Target, an Imm32 family immunity protein from Micromonosporaceae: MDELRHCRLSVDNGELQLAGPPSALRALSQYLRRPAETWNVAITNGSVSQEVSSGPLLVSLRGVTTLHFSGGRQFLDIVWDALDGVAEQAMTADDRSINRHQHIEYFPGDEYRSPDSVPLVIVADWPE

Starting antibody Fv, numbered sequentially along each chain: VH: QVQLQQSGAELVRPGTSVKVSCKASGYTFTKYYYQWIKQRPGQGLEWIGVIYLTEDDGDYNANFKGKATLTADKSSSIVYMQLSSLTSDDSAVYFCARDYGKIDYFLAYWGQGTTLTVSS VL: DVVMTQTPLSLPVSLGDQASISCSSSQSLLFDGSLNLLHWYLQKPGQSPKLLIYKASNRESGVPDRFSGSGSGTYFTLKISRVEAEDLGVYFCSQNLDYPVTFGGGTKLEIK

Predicted starting complex, target first:
């Protein structure tokens, strides 16, 4: 999974980011959508893990640098769609100097995301 | 003010179990993780593990798997550490500490420590 | 496990001296090319550790500016420009990049 190594975990201005070029973000989304029981995959600076459950989307950090997603598949789709969507925005943009991003975070009244989640930003960037 | 108040000193016999408490106050208890650290006299600090309170799950130092069990009572804002099958090697001071669950922050708030003495 | 090696084990000083404590790690503590997940604590007798420096070089709130931290990757230094009596105790470095969290063996700062 060489493309997944271009995904990286980072912190920018206090914000946790999952970042990479569009092709890497789509590869990660495709990997996470698979109907496997456990998903633990290395990326740059850490790993991404996923656990299918029945609850709303929970975004958390385990072992400091493991970005963990849990929830029912209908709620995990928030992450998968964000990866694909940010990648598509970046691929269709006229100006590659502008990073495309999407926040995944809880808002009051949200039935899809756990209030216990850490805020996450998904960022599409270009090498060079 | 953020406070972590630990239970008092314990004097116990080998082969028994003990449960140390760490009561949190001054903040929203359930939004954090809690770590436990062991310090034997004349020795350094040793990490026991973390409880992910938001998920009722944890990670343990391999040296403490089967020895320590971390739990919480969310309604009382208390984290517990139970130590089983006690030996003299378990005699130490034990600290709880609040963990933000973020990469760029660390253990700033510690309990006062609980001294455990295991003797026959 | 990441091994943290701290030197010296004992550092006798006179009040007003400069003090320097070193910490090395068996693996790089640099996260994402920018954040060193290395922290410094002071523990006074009968007390819990108190955070002094986080992420190698950042002073915690309320820590005097005579304390400074530096270093990156695998080698880090804590300096005290003029030692005061309240600075005496045992200093520990710690990493939290990779579990288990590990600590240096400690440096006792004491009067000659």
């Amino acid at each position: 999974m060489d493309e997944l190594r271009h995904c990286r975990l980072s912190v920018d201005n206090g914000e946790l980011q999952l970042a990479g070029p569009p092709s890497a973000l789509r590869a990660l989304s495709q990997y996470l959508r698979r109907p496997a029981e456990t998903w633990n995959v290395a990326i740059t600076n850490g790993s991404v893990s996923q656990e299918v459950s029945s609850g709303p989307l929970l975004v958390s950090l385990r072992g400091v640098t493991t970005l963990h997603f849990s929830g029912g598949r209908q709620f995990l789709d928030i992450v998968w769609d964000a990866l694909d969507g940010v990648a598509e925005q970046a691929m269709t943009a006229d100006d590659r100097s502008i990073n495309r991003h999407q926040h995944i975070e809880y808002f009051p009244g949200d039935e899809y995301r756990s209030p216990d989640s850490v805020p996450l930003v998904i960022v599409a960037d270009w090498p060079e | 003010q953020v406070q972590l108040q630990q239970s008092g000193a314990e004097l116990v016999r080998p082969g028994t179990s003990v449960k140390v408490s760490c009561k949190a106050s001054g903040y929203t208890f359930t939004k954090y993780y809690y770590q436990w650290i062991k310090q034997r006299p004349g020795q350094g600090l040793e990490w026991i593990g973390v409880i992910y309170l938001t998920e009722d799950d944890g990670d343990y130092n391999a040296n403490f798997k089967g020895k320590a069990t971390l739990t919480a009572d969310k309604s009382s804002s208390i984290v517990y550490m139970q130590l089983s099958s006690l030996t003299s090697d378990d005699s130490a001071v034990y600290f709880c500490a609040r963990d933000y669950g973020k990469i760029d922050y660390f253990l700033a708030y510690w309990g006062q420590g609980t001294t455990l003495t295991v003797s026959s | 496990d990441v091994v943290m090696t701290q030197t010296p084990l004992s550092l006798p000083v006179s009040l007003g001296d400069q003090a320097s404590i070193s910490c090395s790690s068996s693996q790089s503590l640099l996260f994402d090319g920018s954040l060193n997940l290395l922290h410094w604590y002071l523990q006074k007798p009968g007390q819990s550790p108190k955070l002094l420096i986080y992420k190698a070089s950042n002073r915690e709130s309320g820590v005097p500016d005579r304390f400074s931290g530096s270093g990156s990757g695998t080698y880090f230094t804590l300096k005290i420009s003029r030692v005061e009596a309240e600075d005496l105790g045992v200093y520990f470095c710690s990493q939290n990049l990779d579990y288990p969290v590990t600590f240096g063996g400690g440096t006792k700062l004491e009067i000659k």

All structures and outcomes here come from computational prediction, not from measurement.

## Mutant 1

Heavy Y33D/K102Q is a predicted loss against the starting design. Heavy Tyr33 hydrogen-bonds to the backbone of target Leu61, whereas the shorter aspartate makes no lasting contact. Heavy residue 102 only trades a glancing touch on target Leu61 for one on Val118, so the missing tyrosine is the likelier cause.

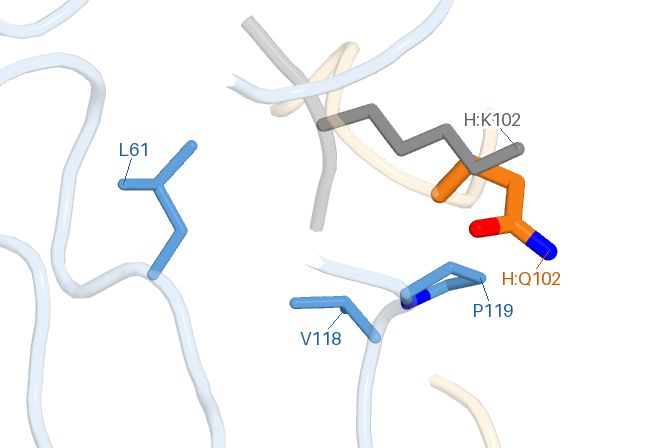
Heavy K102Q near target Leu61, Val118 and Pro119, with the old side chain gray, the new one orange and the target blue. These views use one predicted model apiece and draw its polar contacts as dashes; only those that persist from model to model count as bonds in the text.

## Mutant 2

Heavy Y33S/D104E with light Y99F scores level with the incumbent, still the starting design. Heavy Ser33 and Glu104 sit clear of the target, and light Phe99 keeps target Gly63 but leaves Val64. Heavy Tyr105 now supplies the hydrogen bond to target Leu61, which may offset the loss of Tyr33.

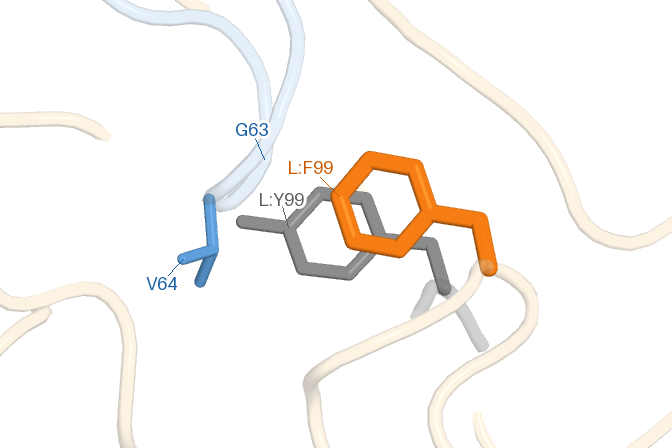
Light Y99F beside target Gly63 and Val64.

## Mutant 3

Heavy E55D/I103P with light Y99E scores far below the incumbent. No reliable complex emerges, so only the old contacts offer clues. Heavy Ile103, in CDR-H3, covers target Leu9, Val11, Leu61 and Val64. Proline could distort that loop, while light Glu99 brings charge toward the same nonpolar patch.

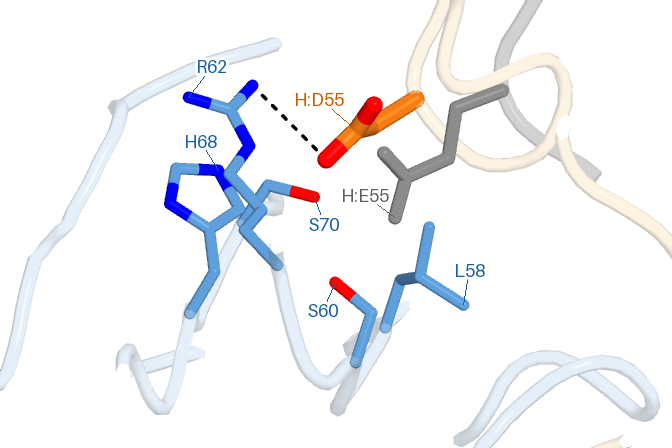
Heavy E55D with target Leu58, Ser60 and Arg62.

## Mutant 4

Heavy Y52E/E55D/D57A/I103F is a large predicted loss, and its placement is uncertain. In the incumbent, heavy Tyr52 lies against target Arg62 while heavy Glu55 and Asp57 form salt bridges to it. Reworking this CDR-H2 cluster and enlarging heavy residue 103 could each be responsible.

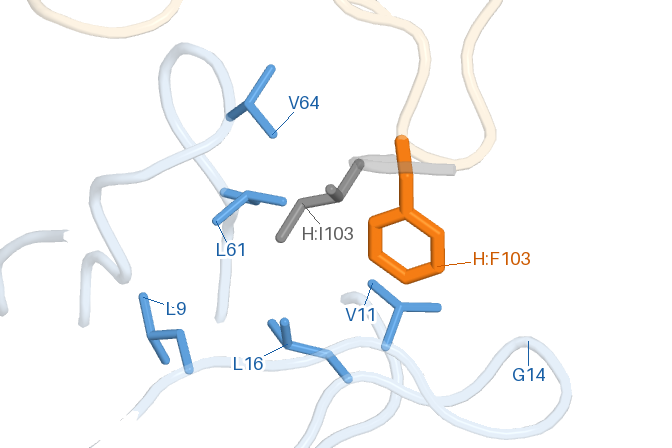
Heavy I103F among target Leu9, Val11, Leu61 and Val64.

## Mutant 5

Heavy T54S/K102Q with light L29V is predicted to bind more tightly and becomes the incumbent. Heavy Thr54 merely rested against target Asp116; the smaller serine hydrogen-bonds to it and touches target Leu58. Heavy Thr30 also gains a bond to that aspartate. Heavy Gln102 stays peripheral and light Val29 is off the interface, so better polar pairing is a plausible, though unisolated, explanation.

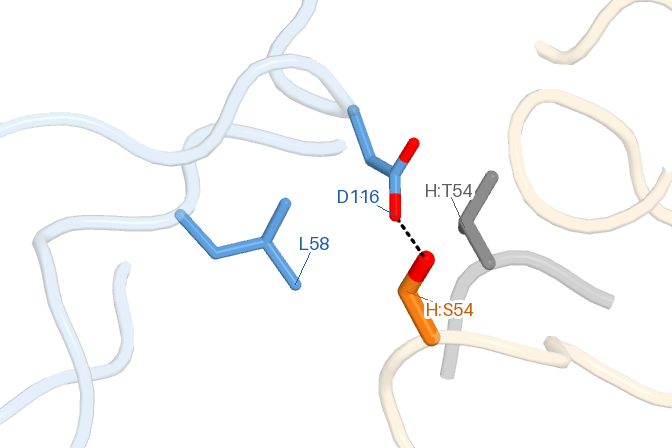
Heavy T54S with target Leu58 and Asp116.

## Mutant 6

Heavy E55D with light S34K leaves the prediction essentially unchanged. The shorter heavy Asp55 keeps the salt bridge to target Arg62 but lets go of Leu58 and Ser60, and heavy Ser54 loses its hydrogen bond. A new salt bridge from light Lys34 to target Asp12 may compensate. Neither change is kept.

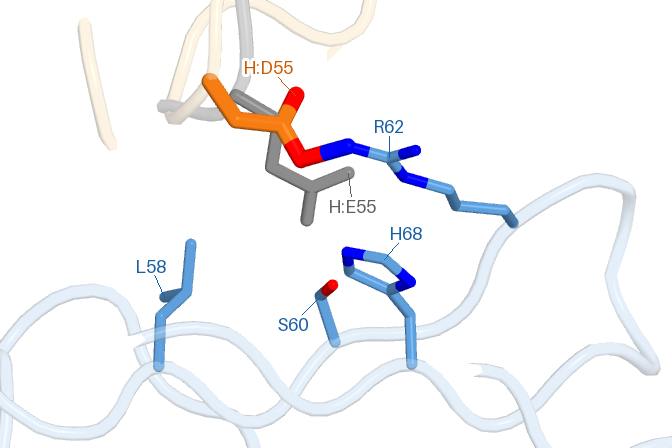
Heavy E55D near target Leu58, Ser60 and Arg62.

## Mutant 7

Heavy E55R/G101T scores below the incumbent. Heavy Arg55 hydrogen-bonds to target His68 but puts a positive charge beside target Arg62, where a salt bridge used to be. Heavy Thr101 remains marginal, like the glycine. Repulsion probably contributes, even though heavy Asp59 now pairs with the target arginine.

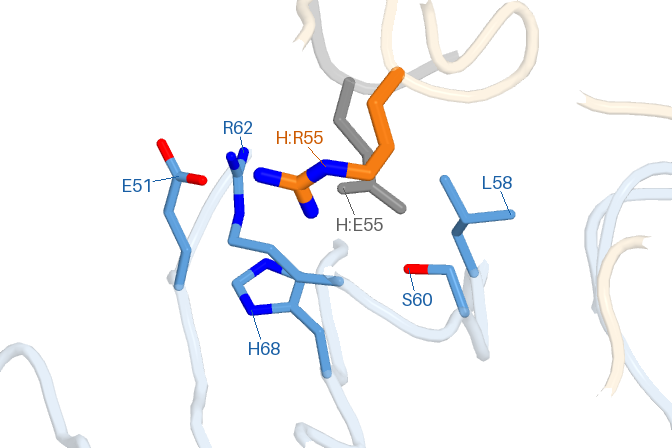
Heavy E55R with target Ser60, Arg62 and His68.

## Mutant 8

Heavy S54A/D57V with light N96D is predicted to bind more weakly. Heavy Ala54 cannot donate the serine's hydrogen bond to target Asp116, and heavy Val57 forfeits the salt bridge to target Arg62. Light Asp96 and heavy Ile103 both ease away from target Val64. Any of these losses could matter.

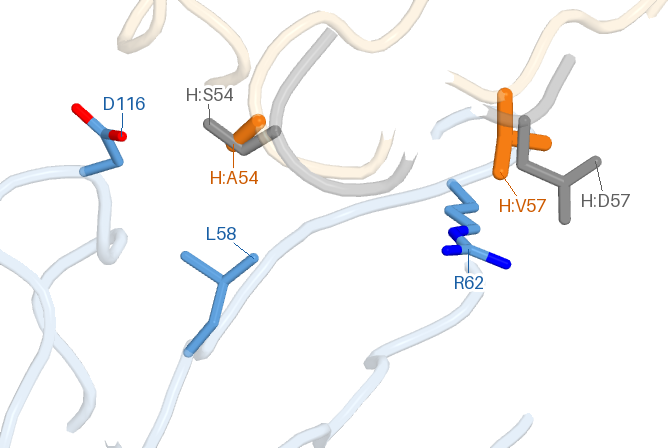
Heavy S54A/D57V with target Leu58, Arg62 and Asp116.

## Mutant 9

Heavy E55D/G101S with light V29L/Y99E gives a predicted loss. Heavy Asp55 retains target Ser60 and Arg62, while heavy Ser101 and light Leu29 are out of contact. Light Glu99 gives up the tyrosine's contact with target Val64, perhaps because a carboxylate suits that nonpolar spot poorly. Hydrogen bonds from heavy Tyr52 and Ser54 also disappear.

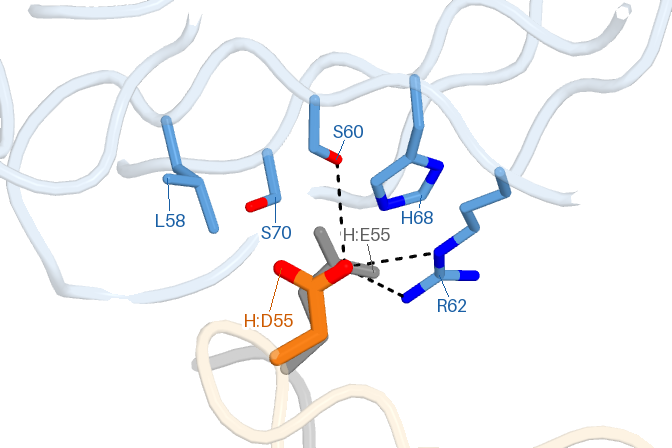
Heavy E55D beside target Ser60 and Arg62.

## Mutant 10

Heavy S54T/Q102L with light D32S falls far below the incumbent. The model finds no dependable binding mode. The changes remove the heavy serine that bonded to target Asp116 and the light CDR-L1 aspartate that bonded to target Asn45, possibly loosening both flanks at once.

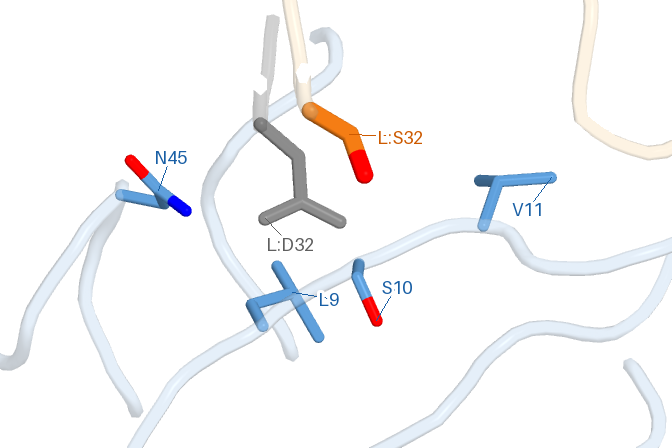
Light D32S near target Ser10 and Asn45.

## Mutant 11

Heavy E55D/Y105K with light L37Q/E60A is a predicted gain, and the whole set is carried forward. Heavy Tyr105 made no lasting contact; the flexible lysine lies along target Leu61 and Gly63 and donates a hydrogen bond to the Leu61 backbone. Heavy Tyr33 switches from that backbone to target Ser60.

Heavy Asp55 keeps target Arg62 and bonds to Ser70, light Gln37 settles against target Val64, and heavy Gln102 reaches the target Asp116 backbone. Light Ala60 is off the interface. The benefit may be spread across this rearrangement.

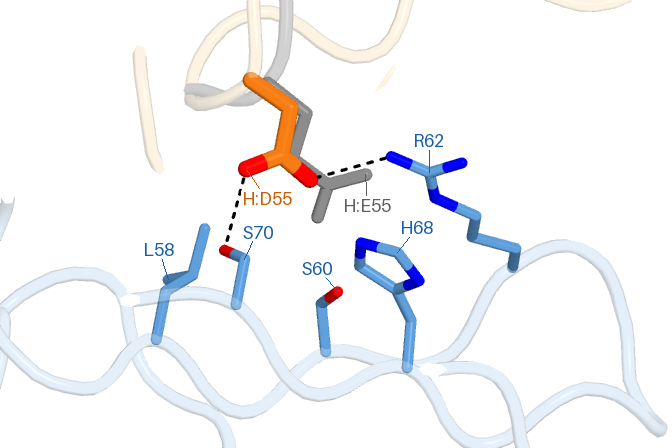
Heavy E55D with target Ser60, Arg62 and Ser70.

## Mutant 12

Heavy Y33K with light L97F brings a large predicted loss, leaving no trustworthy structure. Heavy Tyr33 bonded to target Ser60 and leaned on Arg62, where lysine might be repelled. Light Leu97 only grazed target Val64 and Thr65, but a bulkier ring could crowd them.

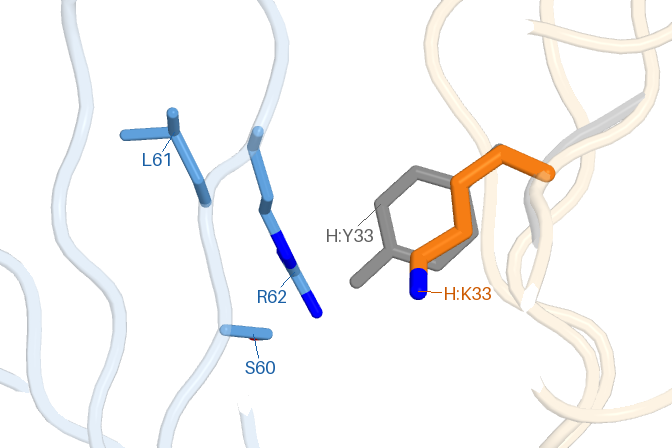
Heavy Y33K, laid onto the earlier design's pose, with target Ser60, Leu61 and Arg62.

## Mutant 13

Heavy Y52H with light F31I is predicted to bind far more weakly. The complex is too uncertain to read. Heavy Tyr52 supported target Arg62, and light Phe31 spanned target Leu9, Asn45, Val64 and Thr65. Smaller side chains may fail to replace these broad aromatic faces.

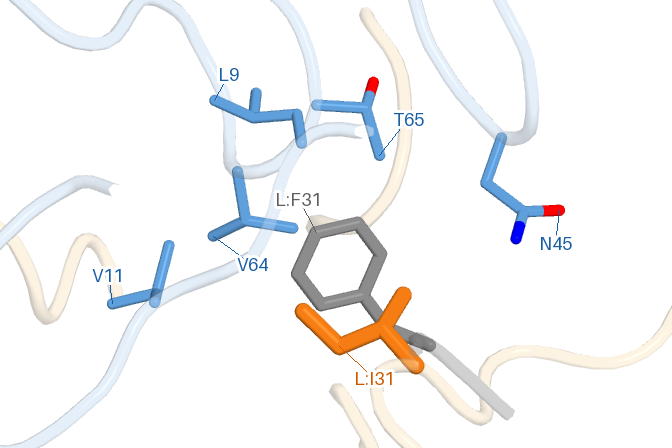
Light F31I with target Leu9, Asn45, Val64 and Thr65.

## Mutant 14

Heavy Q102L with light D32S scores below the incumbent. Heavy Leu102 lacks the amide that bonded to the target Asp116 backbone and now only skims Val118. Light Ser32 still touches target Ser10 but drops the bond to the Val11 backbone. This pair also featured in mutant 10, suggesting that at least one of the original polar groups matters.

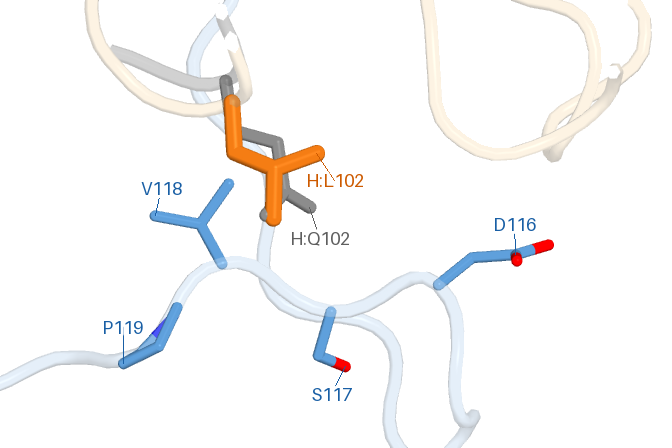
Heavy Q102L near target Asp116, Ser117 and Val118.

## Mutant 15

Heavy D55Y with light Y99R is a large predicted loss. The antibody docks differently, with heavy Tyr55 meeting target Gln89, Ile98 and Arg100, and light Arg99 unengaged. Removing both the salt bridge to target Arg62 and the tyrosine's bond to the target Gly63 backbone probably destabilizes the original arrangement.

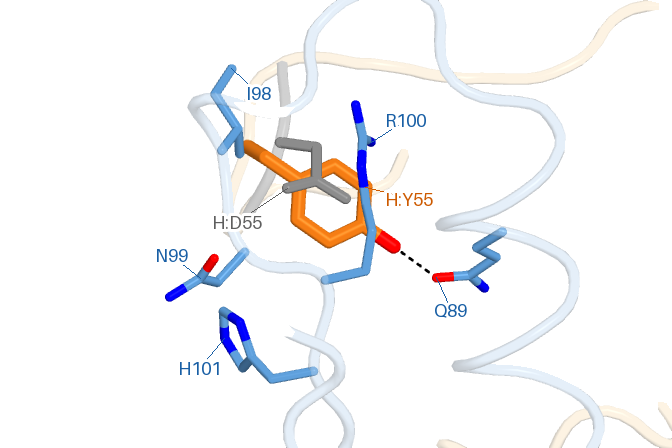
Heavy D55Y with target Gln89, Ile98 and Arg100, the old binder laid onto the new pose.

## Mutant 16

Heavy G58A/G101S scores above the incumbent and replaces it. Neither position touches the target before or after, so direct contacts do not explain the result. Replacing glycines may steady the loops: heavy Ser54, Asp57 and Lys105 gain packing against target Asp116, Arg62 and Val64, respectively.

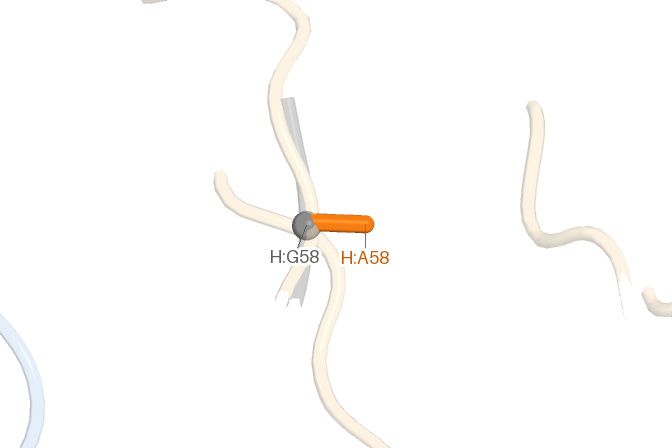
Heavy G58A, with no target residue close enough to draw.

## What the predictions favor

The best design is mutant 16: VH: QVQLQQSGAELVRPGTSVKVSCKASGYTFTKYYYQWIKQRPGQGLEWIGVIYLSDDDADYNANFKGKATLTADKSSSIVYMQLSSLTSDDSAVYFCARDYSQIDKFLAYWGQGTTLTVSS VL: DVVMTQTPLSLPVSLGDQASISCSSSQSVLFDGSLNQLHWYLQKPGQSPKLLIYKASNRASGVPDRFSGSGSGTYFTLKISRVEAEDLGVYFCSQNLDYPVTFGGGTKLEIK

It carries heavy T54S/E55D/G58A/G101S/Q102Q-free numbering aside, in full: heavy T54S/E55D/G58A/G101S/K102Q/Y105K and light L29V/L37Q/E60A. It scores far above the start, with a confidently modelled interface.

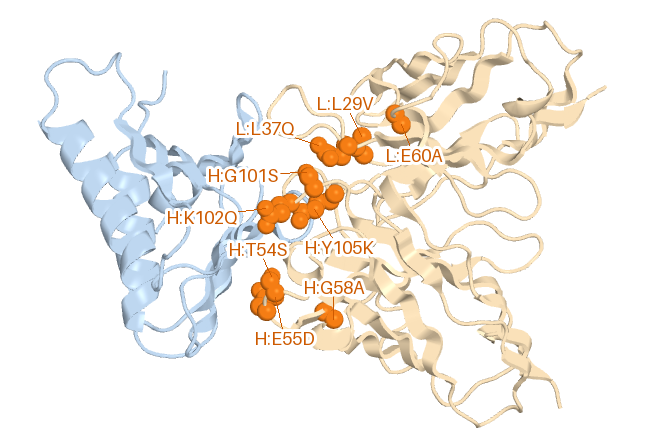
The final complex, target pale blue and binder pale orange, with side chains that differ from the start as orange spheres.

Changes always came in groups, so these preferences are inferences. Around target Arg62, the predictions favor acids at heavy 55 and 57, supported by heavy Tyr52 and Tyr33. Either glutamate or aspartate serves at heavy 55.

The target's nonpolar patch around Leu9, Val11 and Val64 suits heavy Ile103, light Phe31 and light Leu35, with an aromatic at light 99 beside target Gly63. The edges favor hydrogen-bonding groups: heavy Thr30, Ser54 and Gln102 near target Asp116, heavy Lys105 at the target Leu61 backbone, and light Asp32 by target Ser10 and Val11.

The predictions argue against positive charge at heavy 33 or 55, either charge at light 99, proline or phenylalanine at heavy 103, shrinking heavy Tyr52 and light Phe31, and stripping the polar groups from heavy 102 and light 32 together.